The site on the CsbD-like domain-containing protein from Burkholderiales posed a problem of mixed chemistry. Its mostly helical surface interspersed aliphatic side chains with charged ones, chiefly basic, so a binder had to cover nonpolar patches without stripping the neighbouring charges of water and leaving them unpaired. The binder was an antibody Fv, numbered here sequentially along each of its VH and VL chains. None of these designs was made or assayed, and all structures and binding effects were predictions.

Target sequence: MAGKYEGKINMAVGVTKQKLGEITGNKKLQREGQFQKLKGATQDAAETAKTTVKSTGKALGKEVNKGLNQIRNKLKP

Starting design: VH: QITLKESGPTLVKPTQTLTLTCTFSGFSASDTLVMISWIRQPPGKALEWLASINAYDDKYYNPSLKSRLTVTKDTSKNQVVLTMTNMDPVDTATYYCARYILIGFDYWGQGTLVTVSS VL: DIQMTQSPSSLSTSVGDRVTITCRASQDILFFLAWYQQKPGKAPKLLIYDATNLQSGVASRFSGSGSGTDFTFTISSLQPEDVATYFCQQHYTIRSTFGQGTKLEIK

Computed backbone of the complex, before any changes:
Amino acid sequence: MAGKYEGKINMAVGVTKQKLGEITGNKKLQREGQFQKLKGATQDAAETAKTTVKSTGKALGKEVNKGLNQIRNKLKP
Amino acid sequence: QITLKESGPTLVKPTQTLTLTCTFSGFSASDTLVMISWIRQPPGKALEWLASINAYDDKYYNPSLKSRLTVTKDTSKNQVVLTMTNMDPVDTATYYCARYILIGFDYWGQGTLVTVSS
Amino acid sequence: DIQMTQSPSSLSTSVGDRVTITCRASQDILFFLAWYQQKPGKAPKLLIYDATNLQSGVASRFSGSGSGTDFTFTISSLQPEDVATYFCQQHYTIRSTFGQGTKLEIK
């Protein structure tokens, strides 16, 4: 499960970090997010090349929401 | 309660510079978890993001309009100002300021229609 | 730039009917999609964030689904006060882009 969607999860976490960096003025976080997004895109491309069937949106949504909830919990006011 | 309101001219001639002010309340210009953004909507067309500014004075611009746009803020007045140079009739639109948080634009001003006409 | 294409551009239907509006992104935006309602002469109102989550204070008849490039917005039972234009927004990039909107009317 996690290996199959790892690229998409890294892309989502990376995008979220990039956006947080933009909002908060945290340039280090912004750059970390950009790198993680790129890493995720590379992983996702390699995973797609291994299979003829792409992941379902439902399964991706579940894993991505799990990762994002962890980030959101760290940002609770 | 959170509010935003756009103010400025409603009629501008071609080539003139538009200056719009967003005055907001219910949150601080120093809030590090929000950005203030400008978004326009030409009559009958899609919304178009123009610019955003955060609490640390980082500014972000729509690349297709970047040479014409300046966004600034006055933290003490809770105001954000948009300047757009060299106005053209195609820039006729309703201009909104809105609050951006991580999930999207959660609060919007009422908008101000700016008409660019000779 | 990420283009957002909505369908249909307009829709006329009856109170109580199920309404479905679709939005397609020109590239994978994961779930970074929001849905807004805009009534004539008013500012947009955020209804759905991150493709599927209902914003606080929004009626439960509104819902969203999808991820990647294909997204769906649904009103389970149309009410008279739902007459508005609805549009999607990607916020995958800081340069947000918006769908052209779907004008919803009651016959």

In the starting model, the VH loops gathered around target Ile23, while the VL loops covered the helical face from target Lys8 to Glu22 and reached across to Val64, Leu68 and Arg72. Each mutant was built on the baseline, meaning the best design up to that point, and compared with it.

## VH Thr32→Tyr

Carrying VH Thr32→Tyr, the Fv was predicted to bind worse than the baseline, and the mutation was dropped. The threonine, in CDR-H1, only grazed target Ile23 and Thr24. A larger residue might have extended that contact, but the tyrosine could not be placed reliably, which left the cause of the loss uncertain.

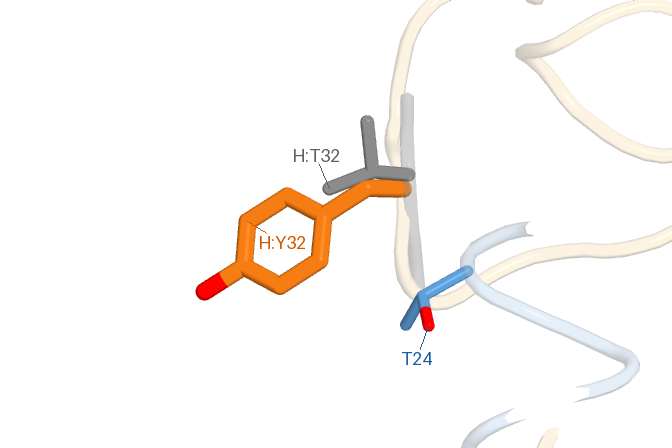
VH Thr32→Tyr beside target Thr24, with the old side chain in gray, the new one in orange and the target in blue. Throughout, dashed lines are the polar contacts of just the one model drawn; the text goes by what most predictions agree on, which may be fewer bonds.

## VH Met35→Tyr

The predicted grip of the VH Met35→Tyr mutant loosened sharply, so methionine stayed. This CDR-H1 residue had rested against target Ile23, whereas the mutant yielded no trustworthy pose. A flexible methionine can mould itself around a branched side chain, which a rigid, wider ring probably could not do.

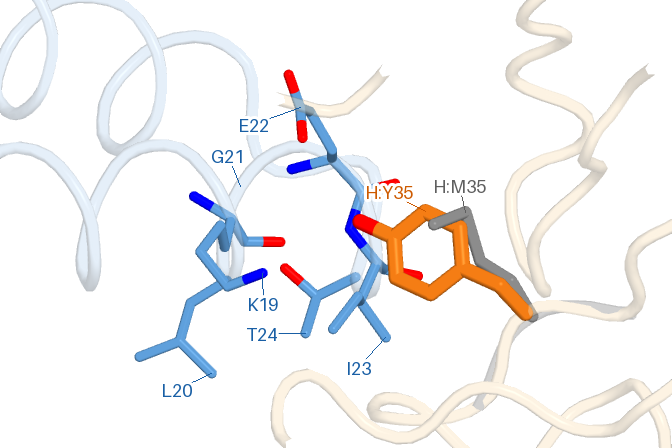
VH Met35→Tyr overlaid on the baseline pose, with target residues Lys19 to Thr24.

## VH Leu102→Tyr

The model indicated that VH Leu102→Tyr greatly weakened the interface, and the baseline stood. From CDR-H3, the leucine lay against target Thr16, Lys19 and Leu20, on adjacent turns of a helix. The tyrosine's placement was uncertain, but it was plausibly too long for a niche that suited a compact aliphatic group.

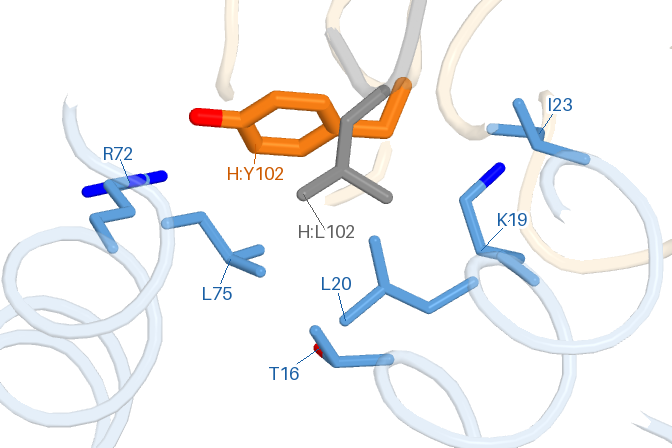
VH Leu102→Tyr overlaid on the baseline pose, near target Thr16, Lys19, Leu20 and Arg72.

## VH Asn54→Ile + VL Phe32→Trp

With VH Asn54→Ile + VL Phe32→Trp, the Fv was expected to bind far worse, and neither mutation was kept. VH Asn54, in CDR-H2, had hydrogen-bonded to the backbone of target Glu22 and touched Ile23. VL Phe32, in CDR-L1, had covered target Ala12, Val15 and Lys19. An isoleucine side chain cannot form that hydrogen bond, and tryptophan needs more room, so either could have contributed. No dependable structure emerged to distinguish them.

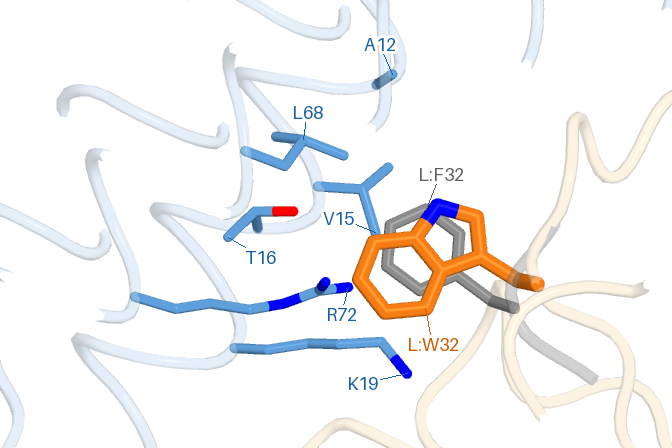
VL Phe32→Trp among target Ala12, Val15, Thr16 and Lys19.

## VL Phe32→Pro

The modelled hold of the VL Phe32→Pro mutant was much looser, and phenylalanine was retained. The bound arrangement became uncertain. Proline presumably could not replace the broad ring that had lain over target Ala12, Val15 and Lys19, and its constrained backbone may also have distorted CDR-L1.

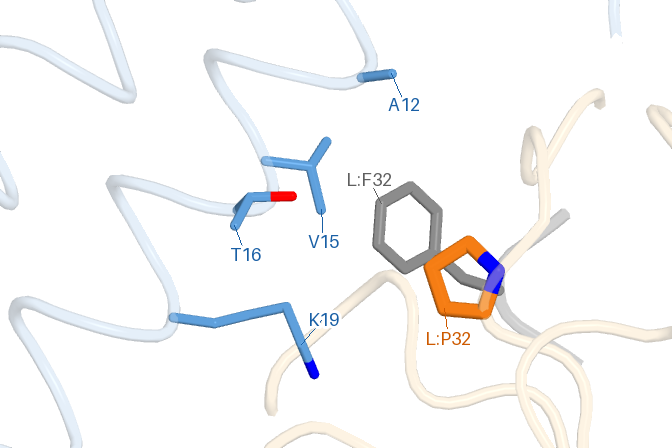
VL Phe32→Pro overlaid on the baseline pose, with target Ala12, Val15, Thr16 and Lys19.

## VH Tyr100→Phe

According to the model, VH Tyr100→Phe strengthened the interface, and this mutant became the baseline. Removing the hydroxyl from this CDR-H3 residue cost a hydrogen bond to target Lys19 but preserved the ring's contact with Ile23. Elsewhere, VL Leu30 gained contact with target Lys8, while VH Asn54 drew away from target Ile23. An interfacial hydroxyl must give up its bonds to water, and this one may not have repaid that cost, particularly as target Lys19 had another partner in VL His91.

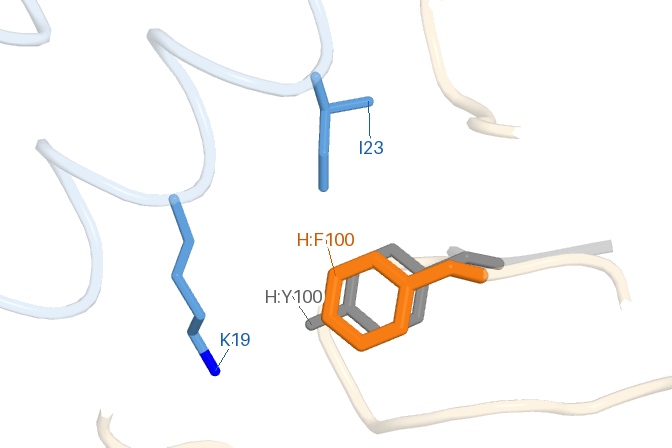
VH Tyr100→Phe beside target Lys19 and Ile23.

## VH Asn54→Ser + VH Leu102→Asn

Bearing VH Asn54→Ser + VH Leu102→Asn, the Fv was predicted to bind far worse, and the pair was discarded. In the baseline, VH Asn54 bonded to the backbone of target Glu22. VH Leu102 nestled among target Thr16, Lys19 and Leu20, and its backbone hydrogen-bonded to that lysine. Neither replacement could be located with confidence. Serine may have fallen short of its partner, or asparagine may have been too polar for the leucine's niche.

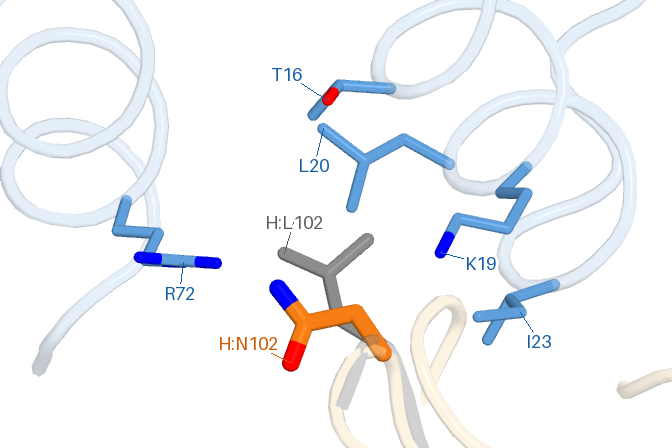
VH Leu102→Asn overlaid on the baseline pose, near target Thr16, Lys19, Leu20 and Ile23.

## VH Val34→Phe + VL Leu33→Val

The computed grip of the VH Val34→Phe + VL Leu33→Val mutant tightened, and both mutations entered the baseline. VH position 34, in CDR-H1, only brushed target Ile23 before and after, and VL position 33, in CDR-L1, made no lasting target contact in either form.

The differences lay nearby. VH Thr32 settled against target Thr24, and VH Leu33 and VH Asn54 against target Ile23, although VL Phe32 lost contact with target Lys19. This suggested that repacking within the Fv had repositioned the loops, but neither mutation was examined alone, so neither could be credited.

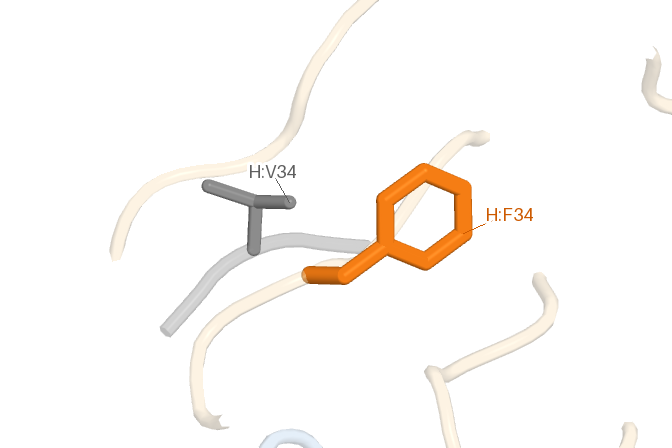
VH Val34→Phe, with the earlier binder overlaid on the mutant pose and no target residue near enough to be drawn.

## VH Tyr56→Asp

In the model, VH Tyr56→Asp severely weakened the interface, and it was not adopted. The CDR-H2 tyrosine had leaned on target Thr24, where the helix gives way to a loop. No reliable pose was obtained with aspartate, whose short, strongly hydrated side chain was probably a poor substitute for that packing surface.

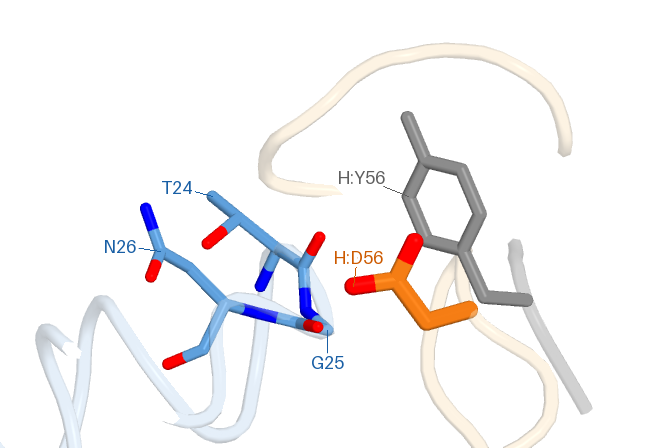
VH Tyr56→Asp overlaid on the baseline pose, with target Thr24, Gly25 and Asn26.

## VL Arg95→Lys

Carrying VL Arg95→Lys, the Fv was computed to bind far worse, so arginine remained. In the baseline, this CDR-L3 residue formed a salt bridge with target Glu22, whereas the lysine made no persistent contact. VL Ile94 also lost its contact with target Lys19, though VL Phe32 regained one. Charge alone appeared insufficient, and the bridge probably depended on arginine's longer reach and broad guanidinium group.

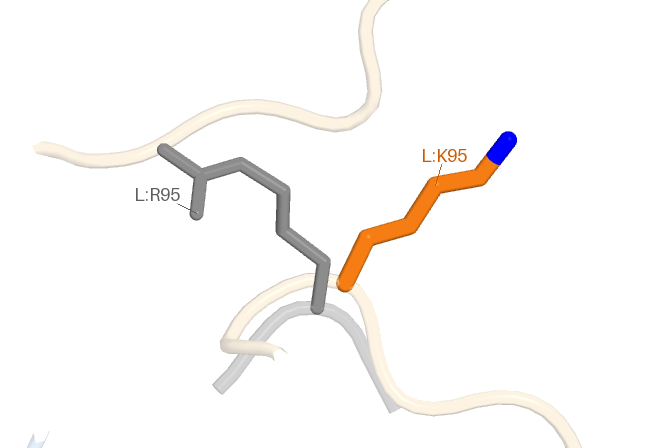
VL Arg95→Lys, with the earlier binder overlaid on the mutant pose and no target residue near enough to be drawn.

## VL Leu30→Thr + VL Phe32→Ile

The predicted hold of the VL Leu30→Thr + VL Phe32→Ile mutant slackened greatly, and the baseline was unchanged. The two CDR-L1 residues had covered a continuous strip, leucine over target Lys8, Met11 and Ala12, and phenylalanine over target Ala12 and Val15. Smaller, β-branched replacements may have covered it poorly, but the mutant's geometry was uncertain and the two effects were inseparable.

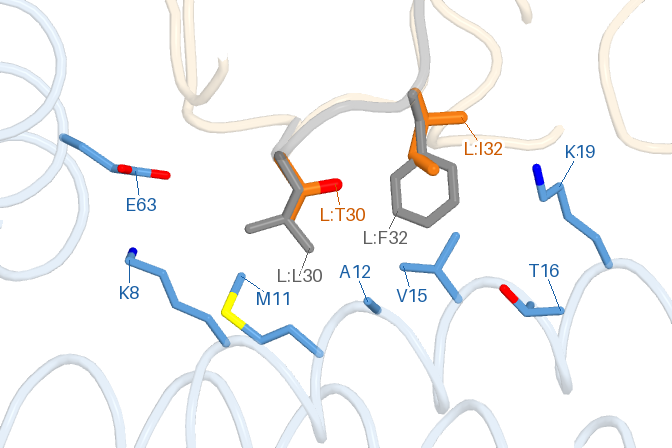
VL Leu30→Thr + VL Phe32→Ile overlaid on the baseline pose, along target Lys8, Met11, Ala12 and Val15.

## VH Asn54→His + VL Tyr92→Asp

Modelling indicated that VH Asn54→His + VL Tyr92→Asp left a much weaker interface, and both were set aside. VH Asn54 had engaged target Glu22 and Ile23, while VL Tyr92, in CDR-L3, had lain against target Val15 and Lys37. The mutant had no well-defined pose. Aspartate might have paired with that lysine, but any benefit was apparently outweighed by loss of the ring, an ill-fitting histidine, or both.

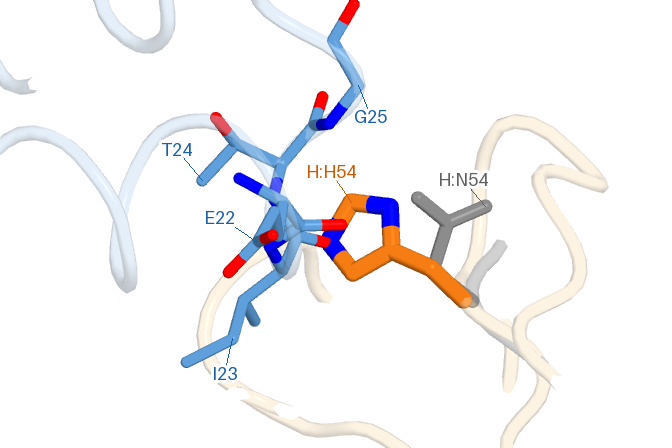
VH Asn54→His overlaid on the baseline pose, with target residues Glu22 to Gly25.

## VL Leu30→Tyr

With VL Leu30→Tyr, the Fv was expected to bind far worse, and leucine was kept. The tyrosine still touched target Lys8 and Met11 but no longer met Ala12, and the salt bridge between VL Asp28 and target Lys8 disappeared. The larger ring seemed both to fit the helix less closely and to disturb a neighbouring ion pair.

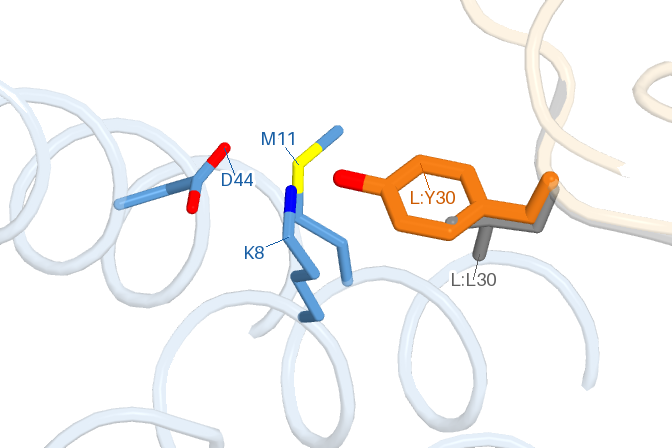
VL Leu30→Tyr near target Lys8, Met11 and Asp44, with the earlier binder overlaid on the mutant pose.

## VH Tyr56→Lys

The modelled grip of the VH Tyr56→Lys mutant tightened, making it the new baseline. Contact shifted from target Thr24 to the loop residue Gly25, with no new salt bridge. Lysine's methylene chain, like tyrosine's ring, offers a packing surface that aspartate largely lacks, and its flexibility may have suited the helix end. The exchange of contacts did not fully explain the gain, however.

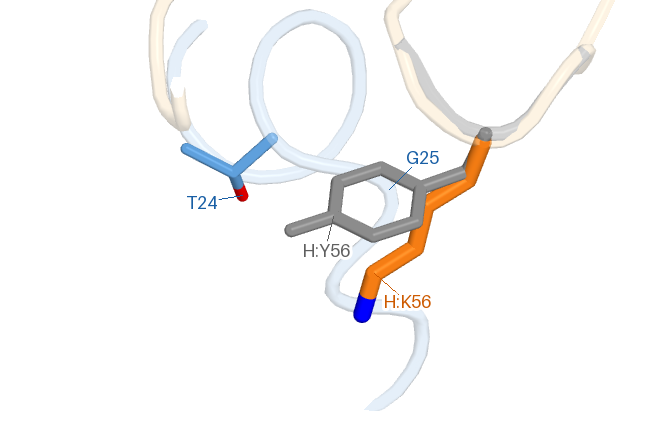
VH Tyr56→Lys beside target Thr24 and Gly25, with the earlier binder overlaid on the mutant pose.

## VH Tyr60→Phe

The model suggested that VH Tyr60→Phe left the interface about as strong as before, and the baseline kept its tyrosine. Either ring at this CDR-H2 position rested against target Glu22, implying that the hydroxyl contributed little.

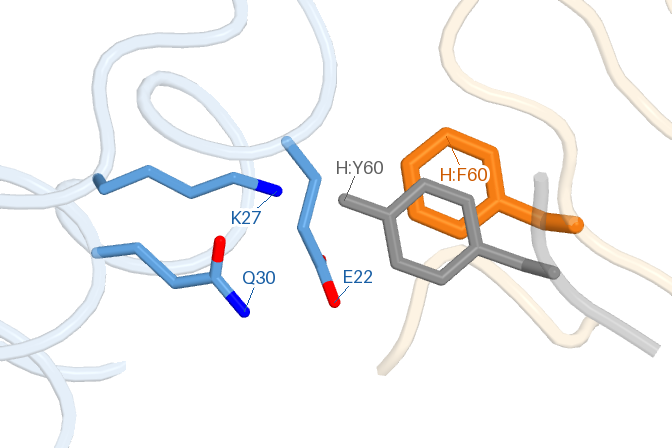
VH Tyr60→Phe with target Glu22, Lys27 and Gln30.

## The resulting design and the preferences of the site

The best design combined VH Val34→Phe + VH Tyr56→Lys + VH Tyr100→Phe + VL Leu33→Val. It was predicted to bind far better than the starting design, and its interface was modelled with confidence.

Final design: VH: QITLKESGPTLVKPTQTLTLTCTFSGFSASDTLFMISWIRQPPGKALEWLASINAKDDKYYNPSLKSRLTVTKDTSKNQVVLTMTNMDPVDTATYYCARFILIGFDYWGQGTLVTVSS VL: DIQMTQSPSSLSTSVGDRVTITCRASQDILFFVAWYQQKPGKAPKLLIYDATNLQSGVASRFSGSGSGTDFTFTISSLQPEDVATYFCQQHYTIRSTFGQGTKLEIK

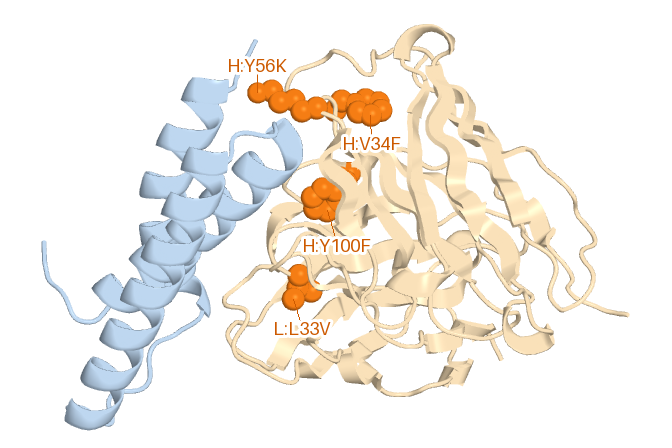
The final complex, with the target in pale blue, the binder in pale orange and the side chains that differ from the start as orange spheres.

The predictions favored closely fitted nonpolar side chains along the target helix: VL Leu30 and VL Phe32 over the stretch from target Lys8 to Val15, VH Leu102 among target Thr16, Lys19 and Leu20, and VH Met35 and VH Phe100 against target Ile23. They disfavored tyrosine at VH positions 32, 35 and 102 and VL position 30, as well as proline at VL position 32.

Among the polar contacts, the clearest predicted preference was for arginine over lysine at VL position 95, opposite target Glu22. VH Asn54 also appeared worth keeping, although it was only ever changed alongside another residue. The final model retained salt bridges from VL Asp28, VL Asp50 and VH Asp58 to target Lys8, Arg72 and Lys27, respectively, but those aspartates were never varied. Near the helix end, the predictions accepted either tyrosine or phenylalanine at VH position 60, and at VH position 56 they favored a long, flexible lysine and weighed heavily against aspartate.